Substitutions in a nanobody directed at an Acinetobacter DUF5329 domain-containing protein

The site on this DUF5329 domain-containing protein is largely helical and mixes aliphatic side chains with histidine, amides and exposed backbone. A binder must cover the nonpolar surface without stranding polar groups that lose their water. All structures and outcomes here are computational predictions, and none has been tested by experiment.

Target sequence: MKKIYFFFTLALICISASSFAKKMEDDEFHRYLKQNNELGQQYHNDLSVAIVTGDRQAIPNKICAIYKISLEQAKIAKENKHLKNSHQAETLATENINNLEAILTPHQKPITKYCQVTKRTNTD

Starting nanobody: QVQLQESGGGLVQAGSSLRLACAATGSTLLFSPEGWYRQAPGKQRGMVAIIRIGGSTEYADSVKGRFTISRDNAKNTVYLQMNSLKPEDTATYYCHARLSWKLFGQSSRVDYWGQGTQVTVSS

This is the structural model for those sequences.
Amino acid sequence: MKKIYFFFTLALICISASSFAKKMEDDEFHRYLKQNNELGQQYHNDLSVAIVTGDRQAIPNKICAIYKISLEQAKIAKENKHLKNSHQAETLATENINNLEAILTPHQKPITKYCQVTKRTNTD
Amino acid sequence: QVQLQESGGGLVQAGSSLRLACAATGSTLLFSPEGWYRQAPGKQRGMVAIIRIGGSTEYADSVKGRFTISRDNAKNTVYLQMNSLKPEDTATYYCHARLSWKLFGQSSRVDYWGQGTQVTVSS
Repeated sequence: MKKIYFFFTLALICISASSFAKKMEDDEFHRYLKQNNELGQQYHNDLSVAIVTGDRQAIPNKICAIYKISLEQAKIAKENKHLKNSHQAETLATENINNLEAILTPHQKPITKYCQVTKRTNTD
Repeated sequence: QVQLQESGGGLVQAGSSLRLACAATGSTLLFSPEGWYRQAPGKQRGMVAIIRIGGSTEYADSVKGRFTISRDNAKNTVYLQMNSLKPEDTATYYCHARLSWKLFGQSSRVDYWGQGTQVTVSS
């Protein structure tokens, strides 16, 4: 008994090596920072409304949305240290994370665990 | 829902003491009661005393030396010790708390007020 049928050894492994720690151009990085700032201000406005209205489900969702885009900005800025504004962008991202941490209760800290717990929102 | 609950008001004679307390409940985020304000009938609400997170205090001139604000971090409660009370101290006393933060270069804050506790000082 021998199953010598179609060996689909398509070696798709070669594609995974596209780890461009991608050097961005100045205009590309500027557009990213502008877009990230606009999204962040929208999330910040949403968080403010949730706090004022006492919306217990929206508060952690918006805190963690801001946390995620701030982590992403810090990573991208760190990968593009050759650009003029990369240090400032990394600093702002770190300030956002620290300022989010500062409004958590001691029981809710650290934010890394707080947002890990709140990631599991299901949407129907 | 955040609530500030004041207690300790009442009717007393001039020269007496009272101690007000304000406790915060129902918050899902970190904030604390920070200060006391008062409003007499027909007057604007005015600052009486503030205690900042670092412990520094500020008082209205009319109460300096007579009133003391303090905080019990374990109880999340702020107190106002009122000594040598005068008829001019008659007012509704309101507890105030603030949550402030800054994200993406934008500052935000929320202010919370208690329902008030009456202090009446008779001659």

Numbering is sequential along each chain, rather than by an antibody convention. Residues belong to the nanobody unless assigned to the target. Each mutant is compared with the parent, the best design so far, which stays in place unless a replacement is stated.

1. Leu30Ile in CDR1, with Ser100Gln, Leu103Pro and Tyr112Val in CDR3, scores far below the starting design. No reliable complex emerges. In the parent, Leu103 lies against target His44, Ile66, Asn96 and Leu100, and its backbone hydrogen-bonds to that histidine. Proline lacks an amide hydrogen and restricts the loop, making it a plausible but unproven cause.

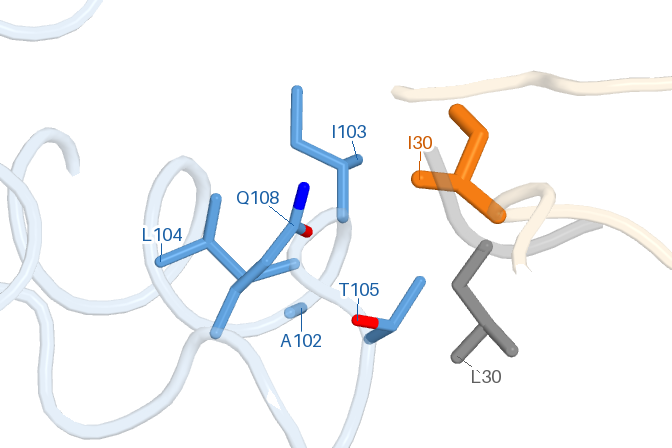
Leu30Ile is overlaid on the parent's pose near target Ile103 and Thr105, with the old side chain gray, the new one orange and target residues blue. These views use one predicted model apiece and draw its polar contacts as dashes; the discussion ignores those that don't recur across predictions.

2. With Leu30Ile, Trp101Phe, Leu103Phe and Phe104Leu, predicted binding is weaker. The pose shifts: Phe101 occupies the former site of Leu103, Phe103 takes over target Asn37, Gly40 and Ile69 from Phe104, and Leu104 moves toward target Leu33 and Leu92. Leu29 and Leu99 both leave target Ile51, suggesting that this slipped register fits less well.

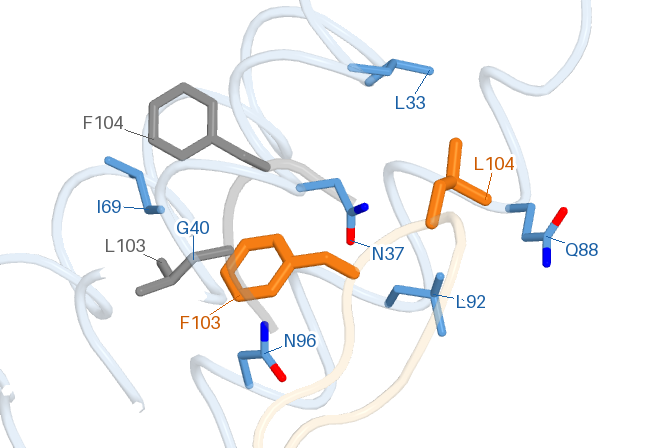
Phe104Leu and Leu103Phe appear near target Asn37, Gly40 and Leu92, with the parent overlaid on the new pose.

3. The combination of Leu30Tyr, Phe104Ser, Gly105Pro and Ser108Asp is predicted to be severely damaging. The mutant cannot be placed with confidence, so its contacts are unknown. Serine removes a ring that covered target Gly40 and Ile69, proline stiffens the adjacent turn, and aspartate puts charge where Ser108 bonded to target His44 and Ser48. Any of these could contribute.

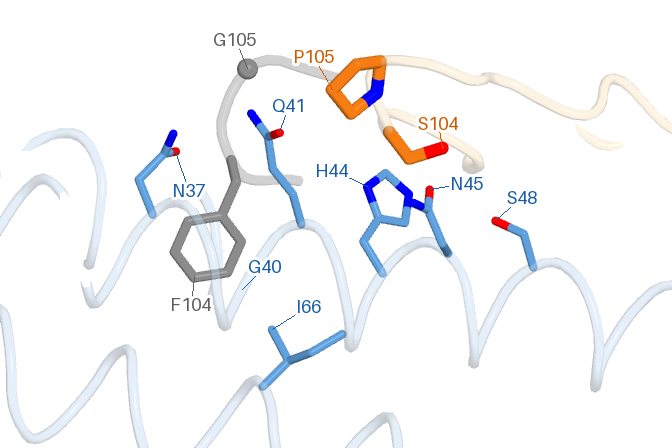
Phe104Ser and Gly105Pro are overlaid on the parent's pose near target Asn37, Gly40 and His44.

4. On introducing Thr28Asp, Leu30Thr, Ile53Arg and Gln106Arg, predicted affinity rises, and this mutant becomes the parent. Asp28 trades packing on target Arg56 for hydrogen bonds to target Thr105, Gln108 and Tyr114. Thr30 keeps the backbone pairing with target Ile103 and adds a bond to the backbone of target Leu104. Arg106 packs on target His44, as glutamine did, but also bonds to target Gln41, His44 and Asn45. Arg53, in CDR2, makes no lasting contact. The added polar bonds probably help, although no substitution is isolated.

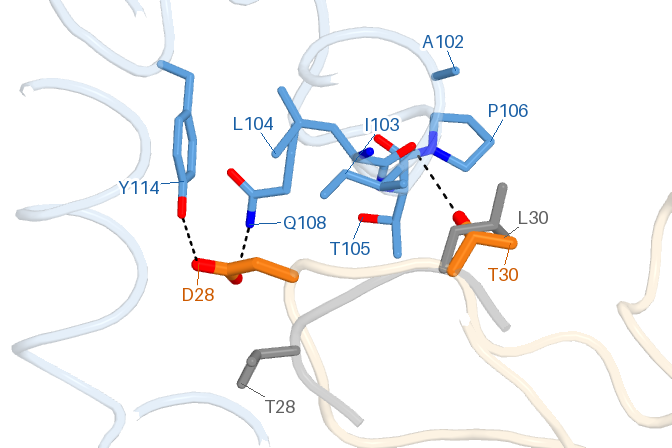
Thr28Asp and Leu30Thr are shown beside target Ile103, Leu104, Thr105, Gln108 and Tyr114.

5. The mutant carrying Thr30Asn, Lys102Arg, Phe104Val and Val110Ile is greatly inferior by the score. The nanobody changes pose, with Val104 lying against target Ala89 and Leu92 instead of Gly40 and Ile69, and Ile110 moving from target Ile51 and Val52 to His44 and Ser48. A new salt bridge from Arg102 to target Glu95 does not compensate. Valine may be too small to hold the loop in place.

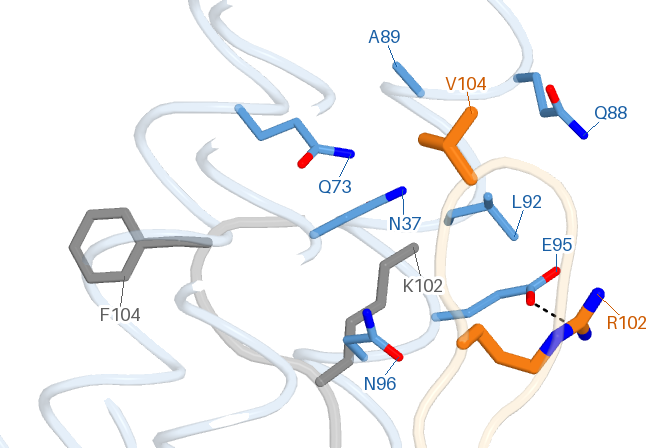
Phe104Val and Lys102Arg appear near target Asn37, Leu92 and Glu95, with the parent overlaid on the new pose.

6. Pro33Ile, alone in CDR1, is predicted to be advantageous and is carried forward. Neither residue touches the target steadily, so contacts do not explain the gain. Removing proline may let the loop settle differently. In the new parent's model, Asp28 forms a salt bridge with target Arg56.

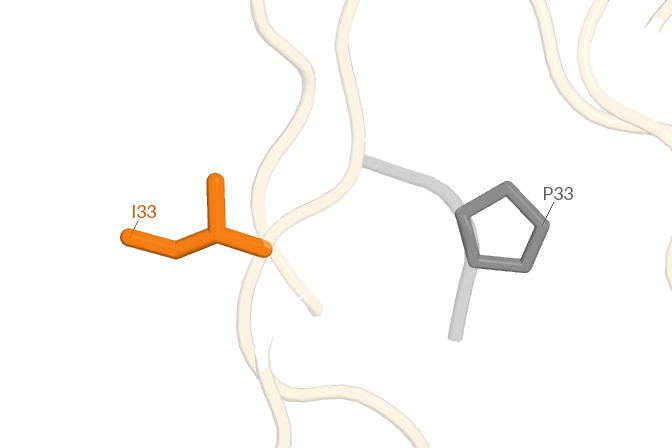
Pro33Ile is shown with the parent overlaid on the new pose and no target residue close enough to draw.

7. Phe31Leu with Ser108Ala scores level with the parent and is not retained. Position 31 has no steady contact in either form. Ala108 gives up the hydrogen bond to target His44 and only grazes that residue and target Ser48, which suggests that the hydroxyl is dispensable.

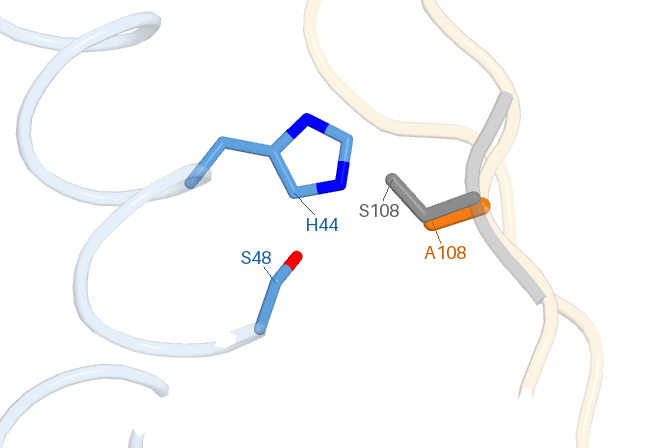
Ser108Ala is shown beside target His44 and Ser48.

8. When Thr30Asn accompanies Leu99Ala, predicted affinity falls. Asn30 preserves the backbone pairing with target Ile103 but loses the bond to target Leu104. Ala99 no longer reaches target Ile51, and Leu29 loses target Ile59. Thinner coverage of these isoleucines is a reasonable explanation, though the two substitutions are not separated.

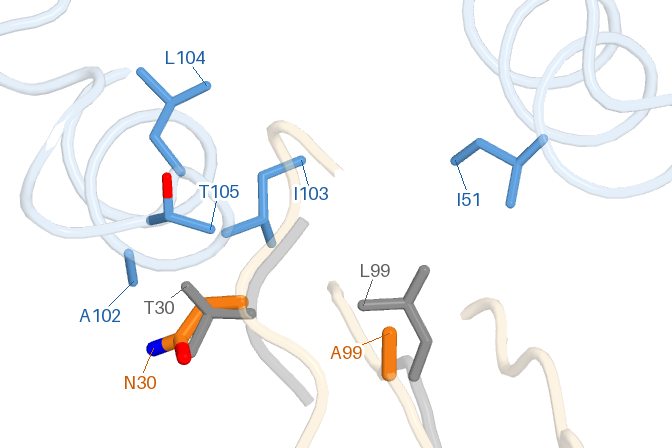
Thr30Asn and Leu99Ala are shown with target Ile51, Ile103 and Leu104.

9. Leu99Ser with Ser100Lys scores below the parent. Lys100, like the serine it replaces, only brushes target Ile103. Ser99 loses target Ile51, and the bond from Thr30 to target Leu104 also disappears. Both mutants with a short residue at position 99 fare worse, which suggests that length matters there.

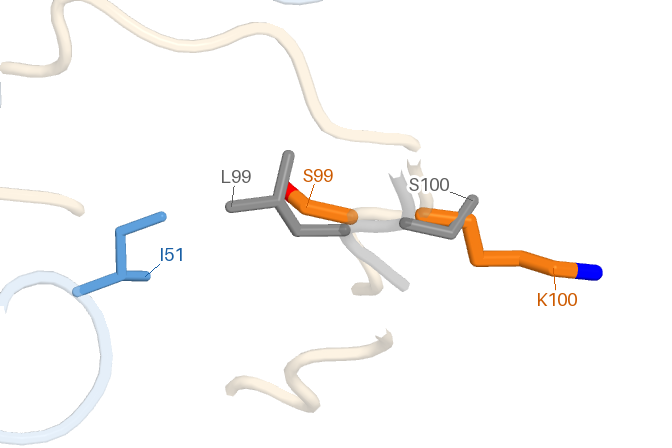
Leu99Ser and Ser100Lys are shown near target Ile51.

10. For Asp28Ser, Leu29Gln, Thr30Phe and Phe104Asn together, predicted binding is much weaker. Ser28 loses the salt bridge to target Arg56, and Gln29 leaves target Ile51, Ile59 and Ile103. Phe30 covers some of that nonpolar surface but forfeits the backbone pairing. Asn104 retains its backbone bonds while losing packing on target Asn37, Ile69 and Asn96. Simultaneous disruption of both loops may explain the size of the loss.

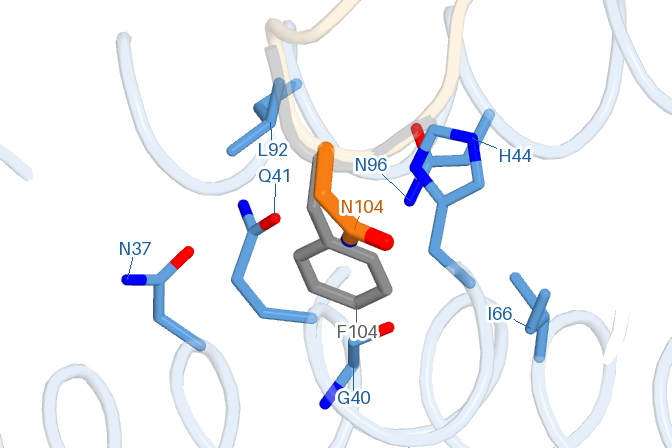
Phe104Asn is shown among target Asn37, Gly40, Gln41 and Asn96.

11. The set Asp28Glu, Leu99Arg, Leu103Ala and Gly105Ala is predicted to be tolerated, without displacing the parent. Glu28 maintains the salt bridge, and Ala105, like glycine, skims target Leu92. Arg99 still grazes target Ile51, perhaps because its chain is long. Ala103 surrenders most of the leucine's packing around target His44 and Ile66, while Thr30 gains bonds to the backbone of target Ala102 and Ile103. Either Leu103 matters less than its contacts imply, or other changes offset its loss.

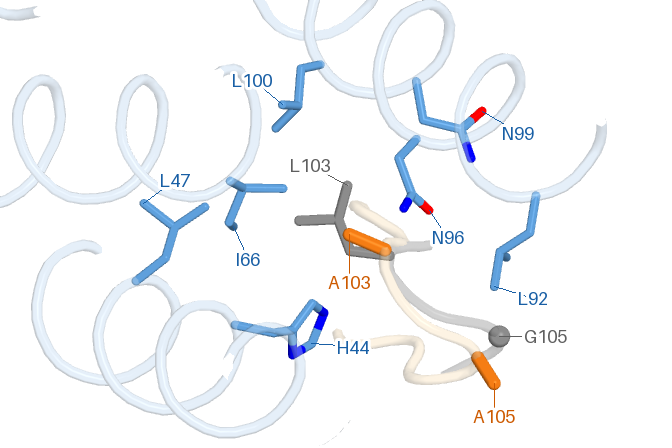
Leu103Ala and Gly105Ala are shown near target His44, Ile66, Leu92 and Asn96.

12. With Asp28Ile, Thr30Val, Arg53Ser and Arg106Gln, predicted affinity falls sharply. Ile28 cannot form the salt bridge, and Val30, although similar to threonine in shape, lacks a hydroxyl and loses the bond to target Leu104. Ser53 loses a faint contact with target Ala102 and Ile103. Gln106 still bonds to target His44, but not to target Gln41 or Asn45. The result supports the collective value of the polar residues acquired in mutant 4.

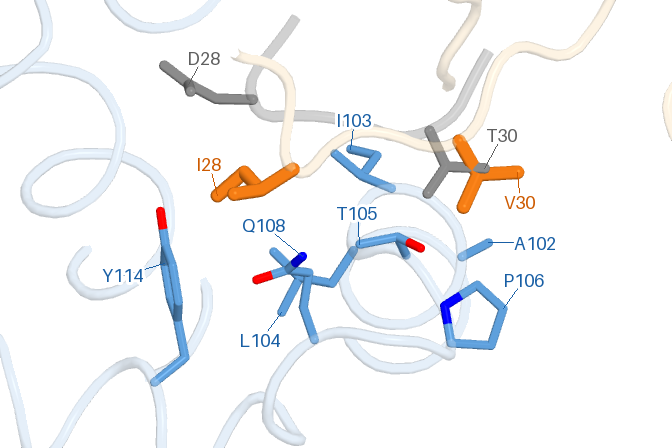
Thr30Val and Asp28Ile are shown beside target Ile103, Leu104, Thr105 and Gln108.

13. The single substitution Phe104Met is inferior by the score. Methionine keeps the backbone bonds to target Gln41 and Asn96 and still covers target Gly40, but loses packing on target Asn37, Ile69 and Asn96. Neighbouring Leu103 also loses target Ile66. Hydrophobicity alone appears insufficient, and a broad, rigid ring probably fills the space beside the small glycine better.

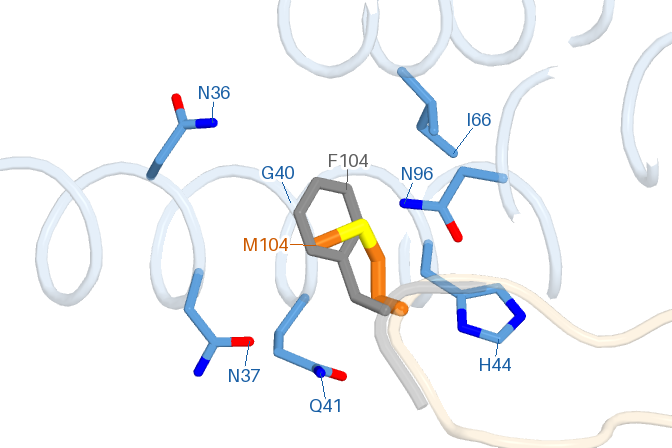
Phe104Met is shown among target Asn37, Gly40, Ile66 and Asn96.

14. Glu34Met in CDR1 with Arg109Ser in CDR3 scores above the parent and replaces it. Neither position contacts the target steadily, before or after. Elsewhere, Arg53 now packs on target Ala102 and bonds to its backbone, and framework Asn73 meets target Pro106, while Arg106 loses its bond to target His44. The benefit seems indirect, possibly arising from loop positioning.

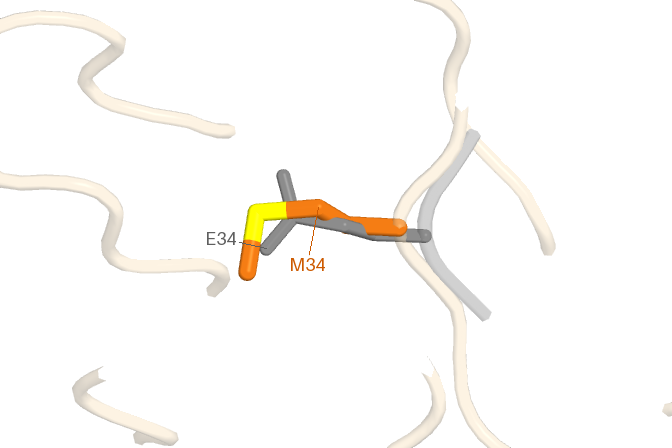
Glu34Met is shown with no target residue close enough to draw.

15. Tyr112Ile, at the end of CDR3, is predicted to be damaging. The tyrosine has only marginal contact with target Ile51, and isoleucine has none. Trp101 also loses its bond to target Ser48, and Thr30 its packing on target Ile103. The direct contact seems too small to explain the loss, so the ring may support the loops.

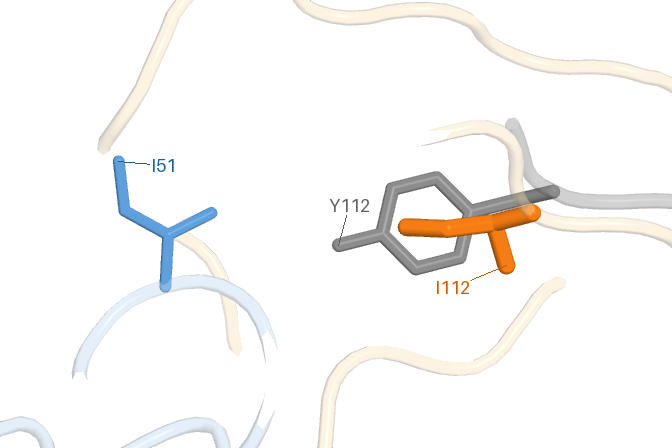
Tyr112Ile is shown near target Ile51.

16. Under Gly26Ala, Thr30Asn, Trp101Tyr and Val110Arg, predicted binding is essentially unchanged, and the parent stands. Tyr101 keeps the tryptophan's packing on target His44, Ser48 and Ile51 and its bond to the serine, losing the bond to the histidine. Asn30 maintains the backbone pairing and bonds to target Ala102. The Ala26 backbone bonds to target Arg56, and Arg110 rests on target Val52. Tolerance of Asn30 here points toward Leu99Ala as the liability in mutant 8.

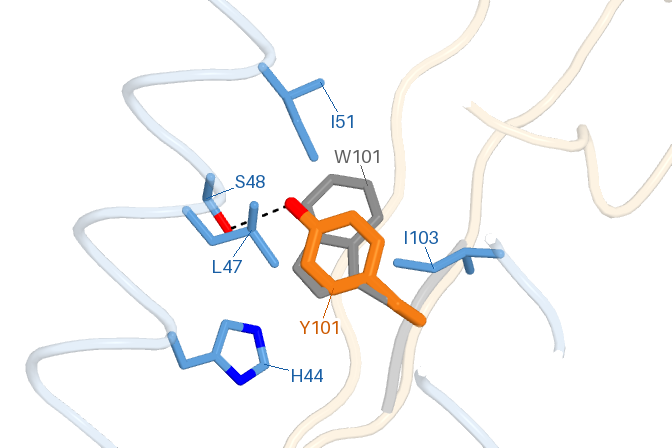
Trp101Tyr is shown among target His44, Leu47, Ser48 and Ile51.

17. Arg53Ile with Trp101Phe scores below the parent. Ile53 loses target Ala102, and the Asp28 salt bridge and Asn73 contact disappear. Phe101 packs broadly, extending to target Leu47 and Ile103, but cannot hydrogen-bond to target His44 or Ser48. Comparison with tyrosine suggests that a polar group on the ring helps, although losing Arg53 could equally be responsible.

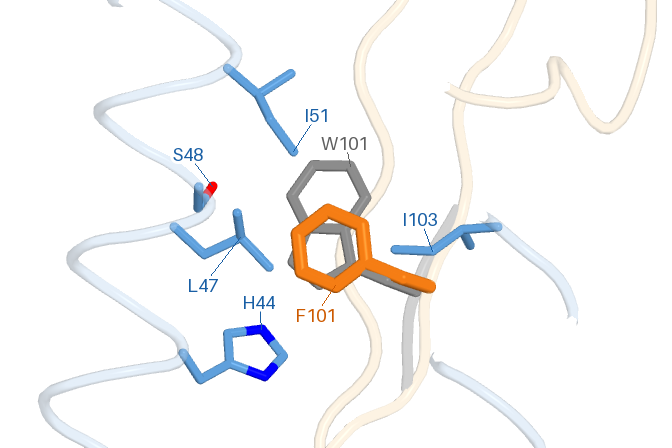
Trp101Phe is shown among target His44, Ser48, Ile51 and Ile103.

The best design overall is mutant 14, which carries Thr28Asp, Leu30Thr, Pro33Ile, Glu34Met, Ile53Arg, Gln106Arg and Arg109Ser. It scores far above the starting nanobody, and its interface is predicted with confidence.

Final nanobody: QVQLQESGGGLVQAGSSLRLACAATGSDLTFSIMGWYRQAPGKQRGMVAIIRRGGSTEYADSVKGRFTISRDNAKNTVYLQMNSLKPEDTATYYCHARLSWKLFGRSSSVDYWGQGTQVTVSS

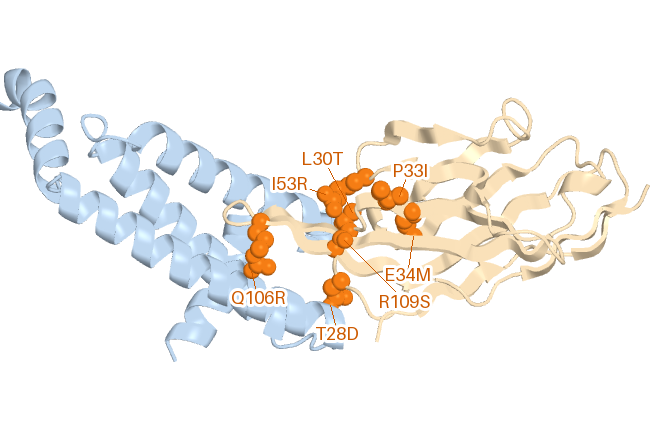
The final complex shows the target in pale blue, the nanobody in pale orange and side chains that differ from the start as orange spheres.

The predictions favor a CDR3 with phenylalanine at 104 over target Gly40 and Ile69, a hydrogen-bonding aromatic at 101 beside target His44 and Ser48, and arginine at 106 for target Gln41 and Asn45. Leucines at 29 and 99 cover target Ile51. Along the target's exposed backbone, they favor threonine or asparagine at 30 and arginine at 53, with an acidic residue at 28 facing target Arg56. Many of these preferences rest on combined substitutions. Ile33, Tyr112 and the Met34 and Ser109 pair are favored despite little direct contact, whereas the side chains at 103 and 108 can shrink in some contexts. The models argue against replacing Phe104, shortening position 99, stripping polarity from positions 28 and 30, and placing proline at the CDR3 tip.